The target is precorrin-8X methylmutase from Sulfolobaceae, possibly a single domain of it. The site spans helices and loops that mix aromatic, polar and charged side chains.

Target sequence: MGVGAGDPELITLKALKIIEKCKIVAGWQSVVSRFNLSGKEVVYLNYKDQDRQIPDLVKRAREQDVAILDHGDPSVSDFQFVGRIRESCRQFDVKYEVVPGISSVLRALALVEKDLSQVVFMTFHIRGELDYTEIDKSIALGRDLLIIPEPYSYGVKKIAERLVGLGLNPEMVVMERLSFSDEKVNHFMAKEILDMDLKFSDMSIVYVKLS

Starting binder, a nanobody (VHH): QVQLQESGGGLVQAGGSLRLSCAASGGTSRIIYMAWFRQAPGKAREFAAGIPTRDDYTDYEDSVKGRFTISRDNAKNTMYLQMNSLKPEDTAVYYCAAELKGGHGGYSDEDSYAYWGKGTQVTVSS

This is the structural model for those sequences.
Amino acid sequence: MGVGAGDPELITLKALKIIEKCKIVAGWQSVVSRFNLSGKEVVYLNYKDQDRQIPDLVKRAREQDVAILDHGDPSVSDFQFVGRIRESCRQFDVKYEVVPGISSVLRALALVEKDLSQVVFMTFHIRGELDYTEIDKSIALGRDLLIIPEPYSYGVKKIAERLVGLGLNPEMVVMERLSFSDEKVNHFMAKEILDMDLKFSDMSIVYVKLS
Amino acid sequence: QVQLQESGGGLVQAGGSLRLSCAASGGTSRIIYMAWFRQAPGKAREFAAGIPTRDDYTDYEDSVKGRFTISRDNAKNTMYLQMNSLKPEDTAVYYCAAELKGGHGGYSDEDSYAYWGKGTQVTVSS
């Protein structure tokens, strides 16, 4: 279930109703701690134990409803986590519903005045092998890029390095911690990011203006 | 199961240096990123420095940048933190942490790290 970006007022009414009805609520501590869950059984997911925790929660869902909370929207750059839940539900023949939330990607699109159809969206916020040639292929489509970088201070820099390595120096709008009180939006040319050795939040979205 | 063992902590005068080590064993091929966190007395544990296993990039918290240098010996599966120009505010328990493939969250988020060491005390006297 998506609970929206950092601002707690971005939660949907449906998400609130589901949290109210469920006696078992699970999620990452950083997600779950945003809400008052007094009177509920709270299961804090952790990376070490989630391969056991997810099947255990799914099995319990046969007896009573379980809400698994997710940051933003489950359909945005979270396919590995959501995929583990879906596979476990199929394995134990448990019904599930994916409840949407307000993704920070939607705020990013609003800030750069673009529709989702006008950009090529991609994520490097992936645990596993990364393929930066996806930037090269996406440029050939003739649309601007909206990218979730690697979740490291250098993640934006690696995108800028790829673009400059292709002989380009586009404007890059770096949007840090969207919908949080310390949200930042800054404009750079790709070469500026490299020349100044800039660091950015691990919660960043980057718009690359190619057109 | 990954195991992390820190060493190199101790007592040092302000302006001094220490080198921390973190040896990783058991299933280390899945490690994609290693980091040092520190917890000063009465404070939350915070990110200090981090290094990926396959890139030349490094991450530093602003208060340690220029004084601390993180490095990695892939043949030994060991991460190092060279701490120079130590200040009393660097006094903390220093923890080694490892992020595996399939993790969630960013480098500064404790939830991103699957395995943790027991910590090593660093005390910087004025």

Residues are numbered sequentially along each chain, without an antibody scheme. All structures and effects here come from computer prediction, and none has been confirmed by experiment. Each trial mutates the template, meaning the best binder so far, in its CDR binding loops.

## Trial 1: Leu100 and Tyr107

What do Leu100 to Ile and Tyr107 to His, both in CDR3, do? They are predicted to weaken binding greatly. Leu100 only grazes target Arg127, whereas Tyr107 rests against target Tyr152, Ser153 and Asp202. The variant has no reliable placement, so lost tyrosine packing is only a suspected cause.

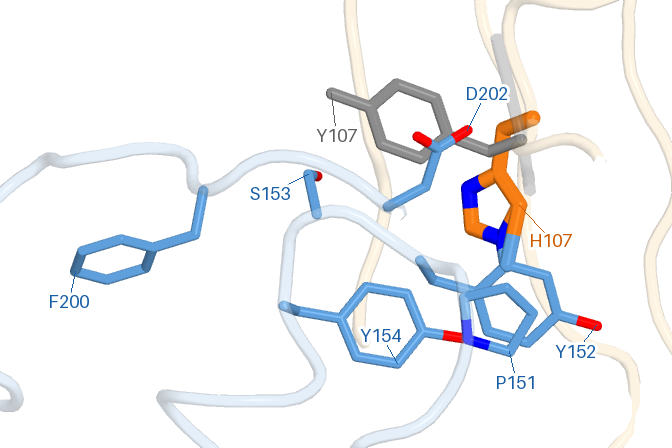
Tyr107 to His near target Tyr152, Ser153 and Asp202, with the old side chain gray, the new one orange and target residues blue. These views use one predicted model apiece and draw its polar contacts as dashes; the description keeps to bonds found in a majority of the models.

## Trial 2: Tyr57 and Asp111

How does Tyr57 to Gln in CDR2 fare with Asp111 to Tyr in CDR3? Computed binding goes down sharply, leaving no trustworthy complex. Tyr57 lies against a target helix at Tyr154, Lys157, Lys158 and Glu161, while Asp111 meets target Trp28 and hydrogen-bonds to the Ser30 backbone. Either loss could matter.

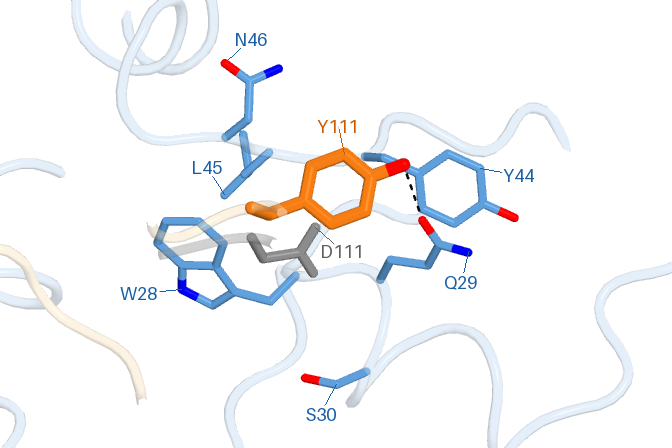
Asp111 to Tyr beside target Trp28, Gln29 and Ser30.

## Trial 3: Pro52 and Tyr107

What follows from Pro52 to Tyr in CDR2 plus Tyr107 to Lys? Predicted binding is much weaker, and the new contacts are uncertain. A large ring may not fit where Pro52 touches target Tyr154, and flexible lysine may substitute poorly for the flat ring beside target Tyr152.

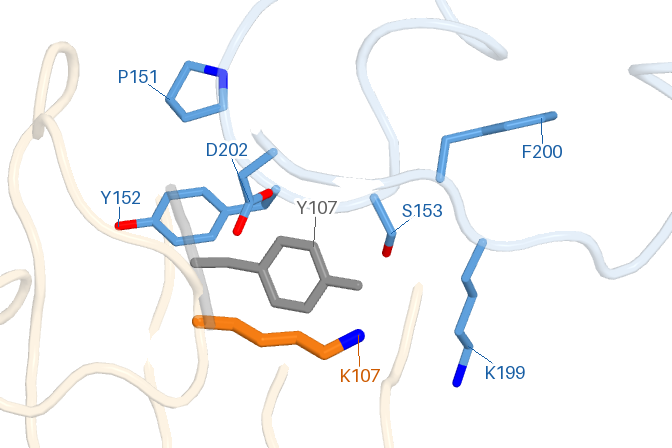
Tyr107 to Lys with target Tyr152, Ser153 and Asp202.

## Trial 4: Pro52 and Gly102

What about Pro52 to Phe with Gly102 to Ala in CDR3? The pair is predicted to weaken binding severely, and the nanobody cannot be placed with confidence. Gly102 only brushes target Tyr47, Gln50, Arg84 and Arg127. Crowding at binder position 52 would fit both aromatic replacements, though alanine could also restrict CDR3.

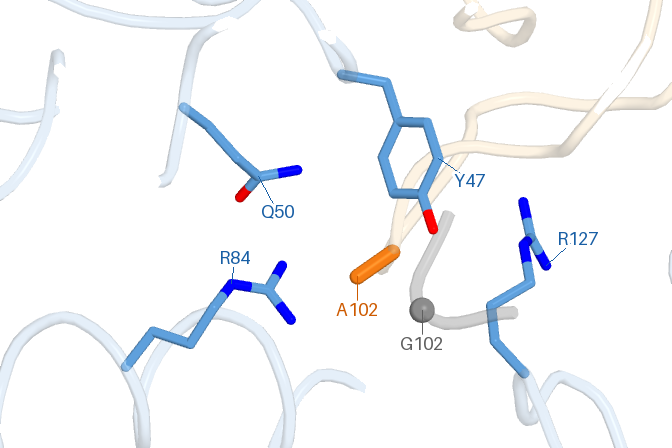
Gly102 to Ala, overlaid on the template's pose, near target Tyr47, Gln50, Arg84 and Arg127.

## Trial 5: Gly106

What does Gly106 to Ala in CDR3 do alone? Computed binding goes down, with no dependable pose. The glycine's faint contacts with target Pro151 and Asp202 do not explain this. The loop may need glycine's backbone freedom or lack room for a methyl group.

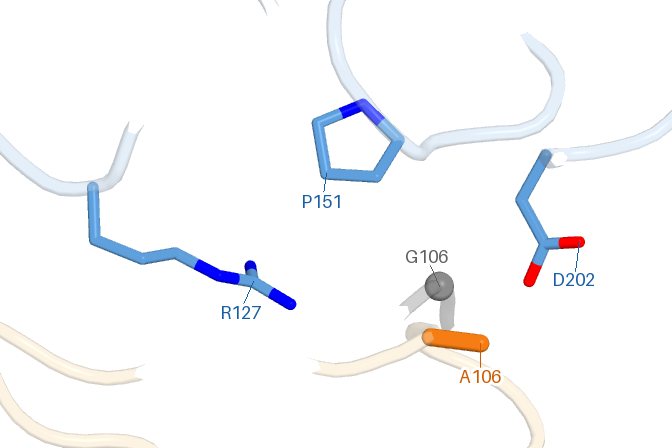
Gly106 to Ala among target Arg127, Pro151 and Asp202.

## Trial 6: Tyr57 and Lys101

How does the binder respond to Tyr57 to Trp with Lys101 to Pro in CDR3? The pair is predicted to strengthen binding, and both mutations enter the template.

Trp57 keeps the packing against target Tyr154, Lys157, Lys158 and Glu161 but gives up tyrosine's hydrogen bond to Glu161. Its broader ring may better cover the carbon stretches of those side chains. Pro101, like the lysine, hardly reaches the target, although it could stiffen the loop. Elsewhere, binder Lys65 gains a salt bridge to target Asp197.

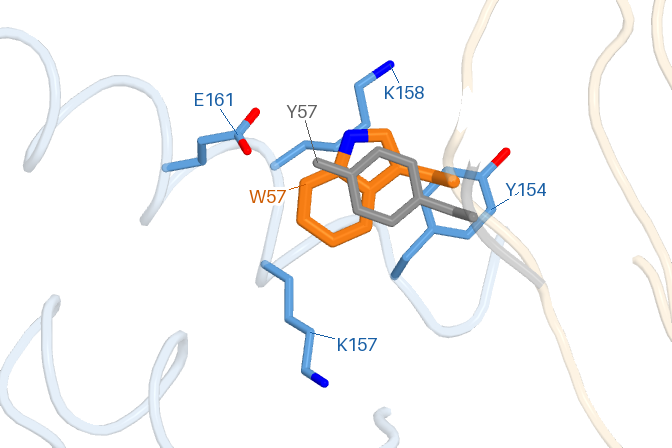
Tyr57 to Trp against target Tyr154, Lys157, Lys158 and Glu161.

## Trial 7: His104 and Asp111

What comes of His104 to Ile and Asp111 to His in CDR3? Computed binding goes down. Ile104 retains contact with target Trp28, adds Phe81 and makes a backbone hydrogen bond to Tyr47. His111 hydrogen-bonds to target Gln29, which Asp111 only skims in this template. These added contacts do not account for the decline.

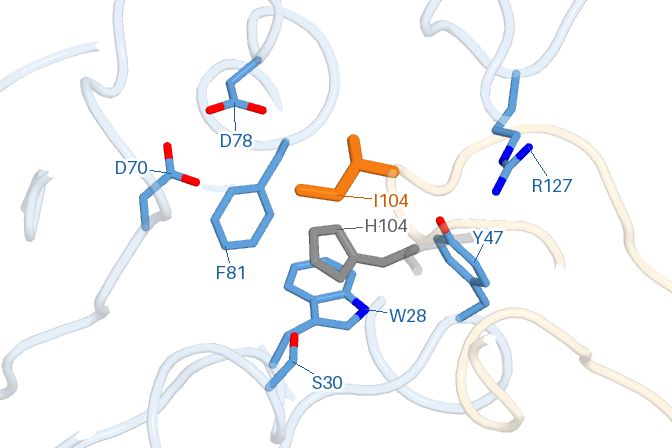
His104 to Ile near target Trp28, Tyr47 and Phe81.

## Trial 8: Trp57 and Gly106

Which way do Trp57 to Ile and Gly106 to Tyr move the prediction? Computed binding falls steeply, and no credible complex emerges. Isoleucine offers the target helix less surface than tryptophan, while tyrosine adds bulk where even alanine is disfavored. Both may contribute.

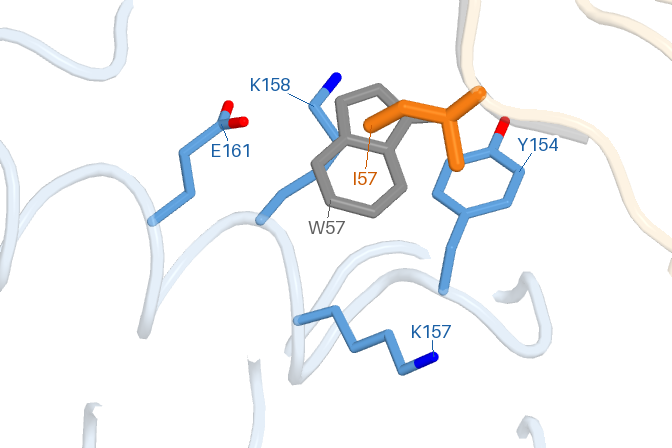
Trp57 to Ile, overlaid on the template's pose, beside target Tyr154, Lys157, Lys158 and Glu161.

## Trial 9: Trp57 and Tyr107

What happens with Trp57 to Gln and Tyr107 to Ile? Together they are predicted to weaken binding greatly, leaving the pose in doubt. The binder loses one ring beside target Tyr154 and another beside target Tyr152. Lost aromatic packing is plausible, but the two effects cannot be separated.

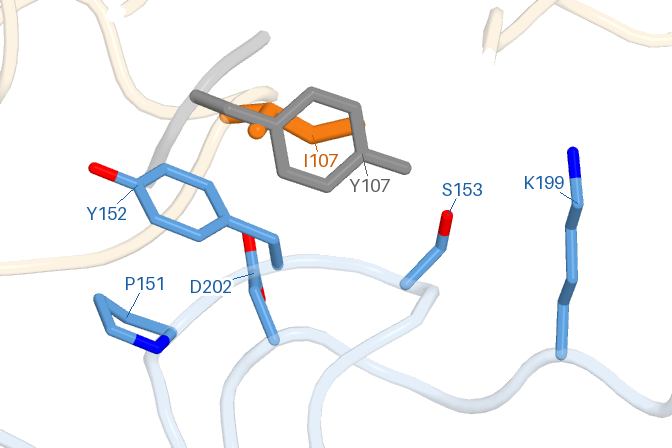
Tyr107 to Ile near target Tyr152, Ser153 and Asp202.

## Trial 10: Glu99 and Asp111

What is the effect of Glu99 to Gln and Asp111 to Glu in CDR3? Computed binding goes up, and this variant becomes the template.

Gln99 keeps a hydrogen bond to target Tyr152 but loses the salt bridge to Arg127. Where Asp111 made only glancing contact, Glu111 lies against target Trp28 and Gln29 and hydrogen-bonds to the Gln29 and Ser30 backbones and the Ser30 side chain. Its extra carbon probably supplies the reach, though neither mutation is tested alone.

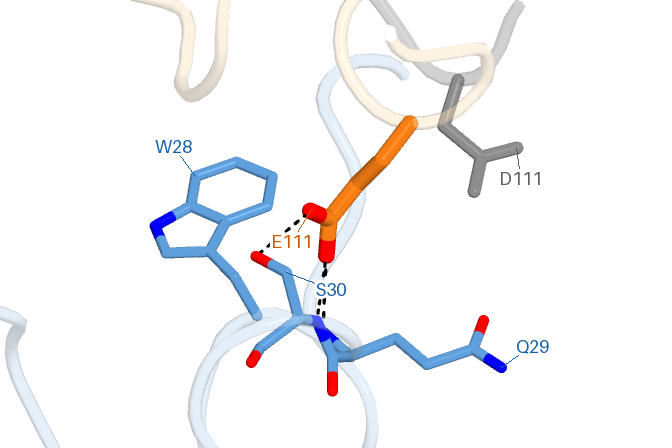
Asp111 to Glu beside target Trp28, Gln29 and Ser30.

## Trial 11: Asp55 and Asp59

How do Asp55 to Asn and Asp59 to Thr in CDR2 fare? Predicted binding weakens drastically, with no reliable arrangement of the chains. Asp55 forms a salt bridge with target Lys158, which neutral asparagine cannot do. Asp59 touches target Tyr154 and hydrogen-bonds to the backbone and side chain of Ser153, a geometry threonine may not match.

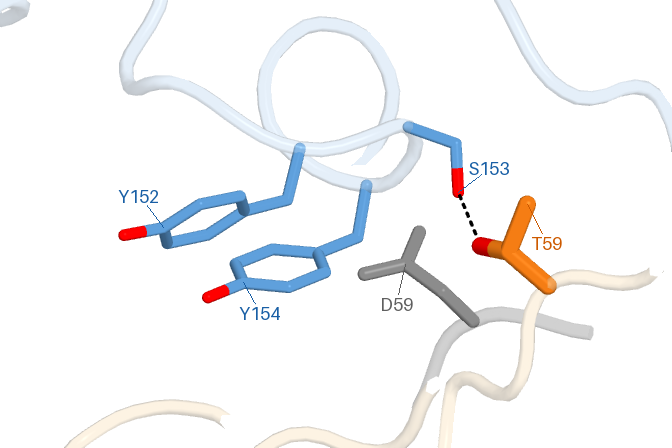
Asp59 to Thr with target Tyr152, Ser153 and Tyr154.

## Trial 12: His104 and Tyr107

What do His104 to Tyr and Tyr107 to Pro bring? They are predicted to weaken binding. Tyr104 stays on target Trp28 and reaches His71, but lacks histidine's hydrogen bond to Ser30. Pro107 still touches target Tyr152 but loses the Ser153 contact and the backbone hydrogen bond with Pro151, consistent with proline having no amide hydrogen. Binder Asp59 also loses its bond to the target Ser153 backbone. These losses may outweigh the added packing.

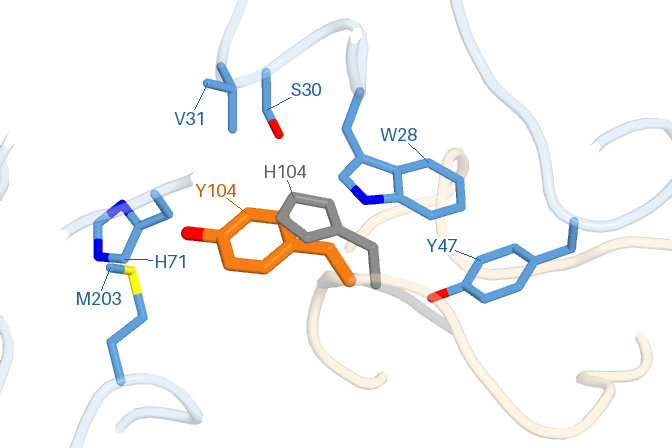
His104 to Tyr near target Trp28, Ser30, Tyr47 and His71.

## Trial 13: Gly103 and Gly105

What results from Gly103 to Trp and Gly105 to Tyr in CDR3? Computed binding goes far down, and the binder's position is unresolved. The backbones of these glycines hydrogen-bond to target Tyr47 and Arg127, respectively. Either bulky ring could distort the loop that presents them.

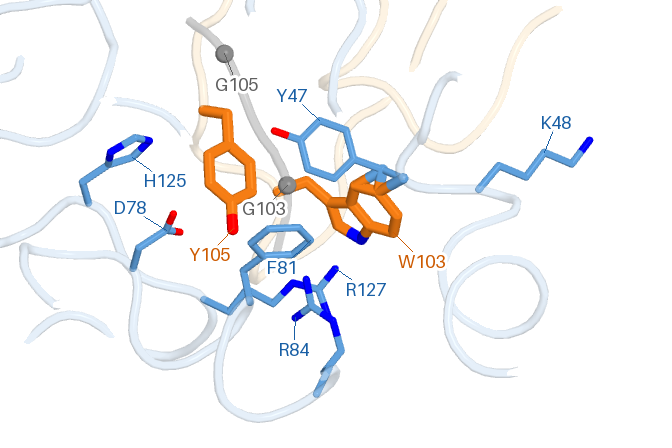
Gly103 to Trp and Gly105 to Tyr among target Tyr47, Phe81, His125 and Arg127.

## Trial 14: Pro101

What does the reversal Pro101 to Lys do? Computed binding stays about level, and the template keeps proline. Both residues make only marginal contact with target Arg127. This suggests that Trp57 supplied the gain in trial 6, although the template has changed since then.

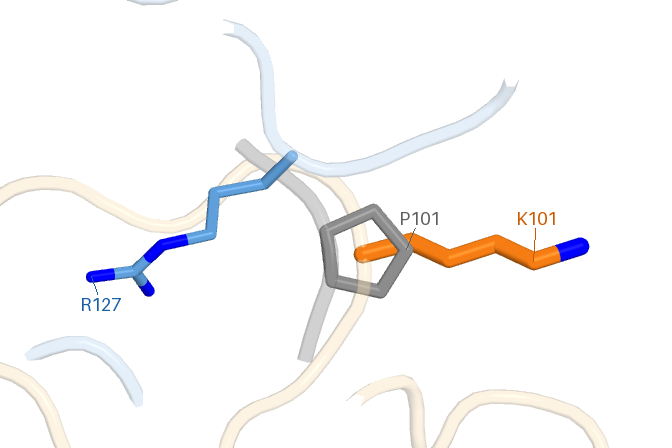
Pro101 to Lys near target Arg127.

## Trial 15: Gly103

How does Gly103 to Gln fare alone? It is predicted to strengthen binding and joins the template.

Gln103 keeps the backbone hydrogen bond to target Tyr47 and adds one to His125. It also nestles against target Asp78, Phe79, Gln80 and Ile126, hydrogen-bonding to the Phe79 and Gln80 backbones. A slender side chain with an amide tip seems to suit this space, so the decline in trial 13 does not mean that position 103 requires glycine.

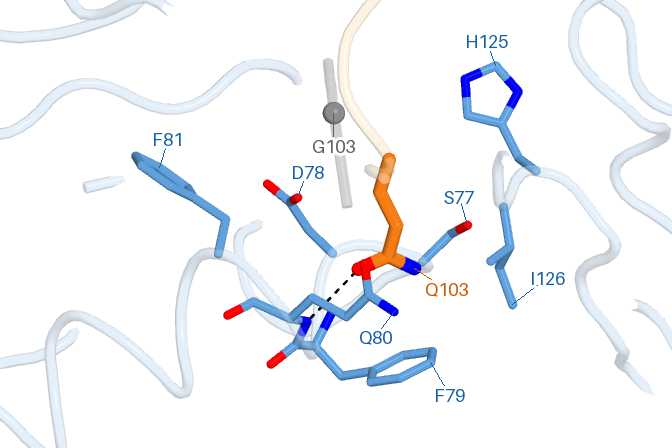
Gly103 to Gln, with the earlier binder overlaid on the new pose, among target Asp78, Phe79, Gln80, His125 and Ile126.

## The resulting design

The best design comes from trial 15 and carries Tyr57 to Trp, Glu99 to Gln, Lys101 to Pro, Gly103 to Gln and Asp111 to Glu. Its predicted binding is far stronger than that of the starting nanobody, with moderate confidence in the modelled interface.

Final sequence: QVQLQESGGGLVQAGGSLRLSCAASGGTSRIIYMAWFRQAPGKAREFAAGIPTRDDWTDYEDSVKGRFTISRDNAKNTMYLQMNSLKPEDTAVYYCAAQLPGQHGGYSDEESYAYWGKGTQVTVSS

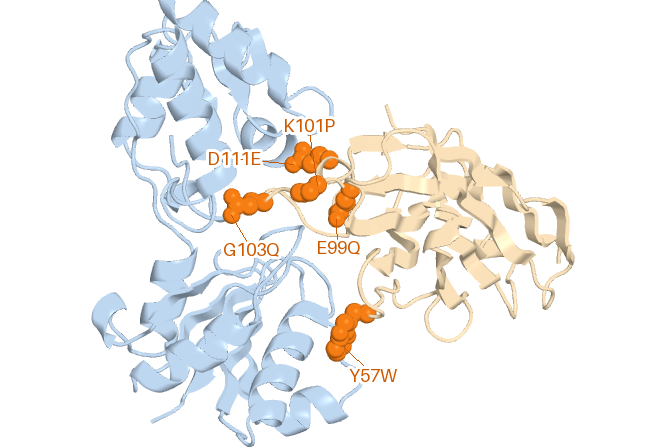
The whole complex, with the target pale blue, the binder pale orange and side chains that differ from the start as orange spheres.

## What this target wants

In the binder's CDR2, the predictions favor a broad aromatic side chain at position 57, probably tryptophan, against the target helix from Tyr154 to Glu161. They also favor keeping compact Pro52 and the acidic pair Asp55 and Asp59, which face target Lys158 and Ser153, respectively.

In CDR3, they favor polar side chains long enough to reach the target backbone: Gln103 at target Phe79 and Gln80, and probably Glu111 at target Gln29 and Ser30. Binder Tyr107 and His104 supply rings against target Tyr152 and Trp28, respectively. Position 99 accepts a neutral amide alongside Glu111, and position 101 takes proline or lysine.

The predictions disfavor enlarging binder Gly106, placing large rings at 52 or at 103 and 105 together, removing the ring at 57, replacing Tyr107 and neutralizing both Asp55 and Asp59. Of these cautions, only the one for Gly106 rests on a single mutation, while the others are inferred from paired changes.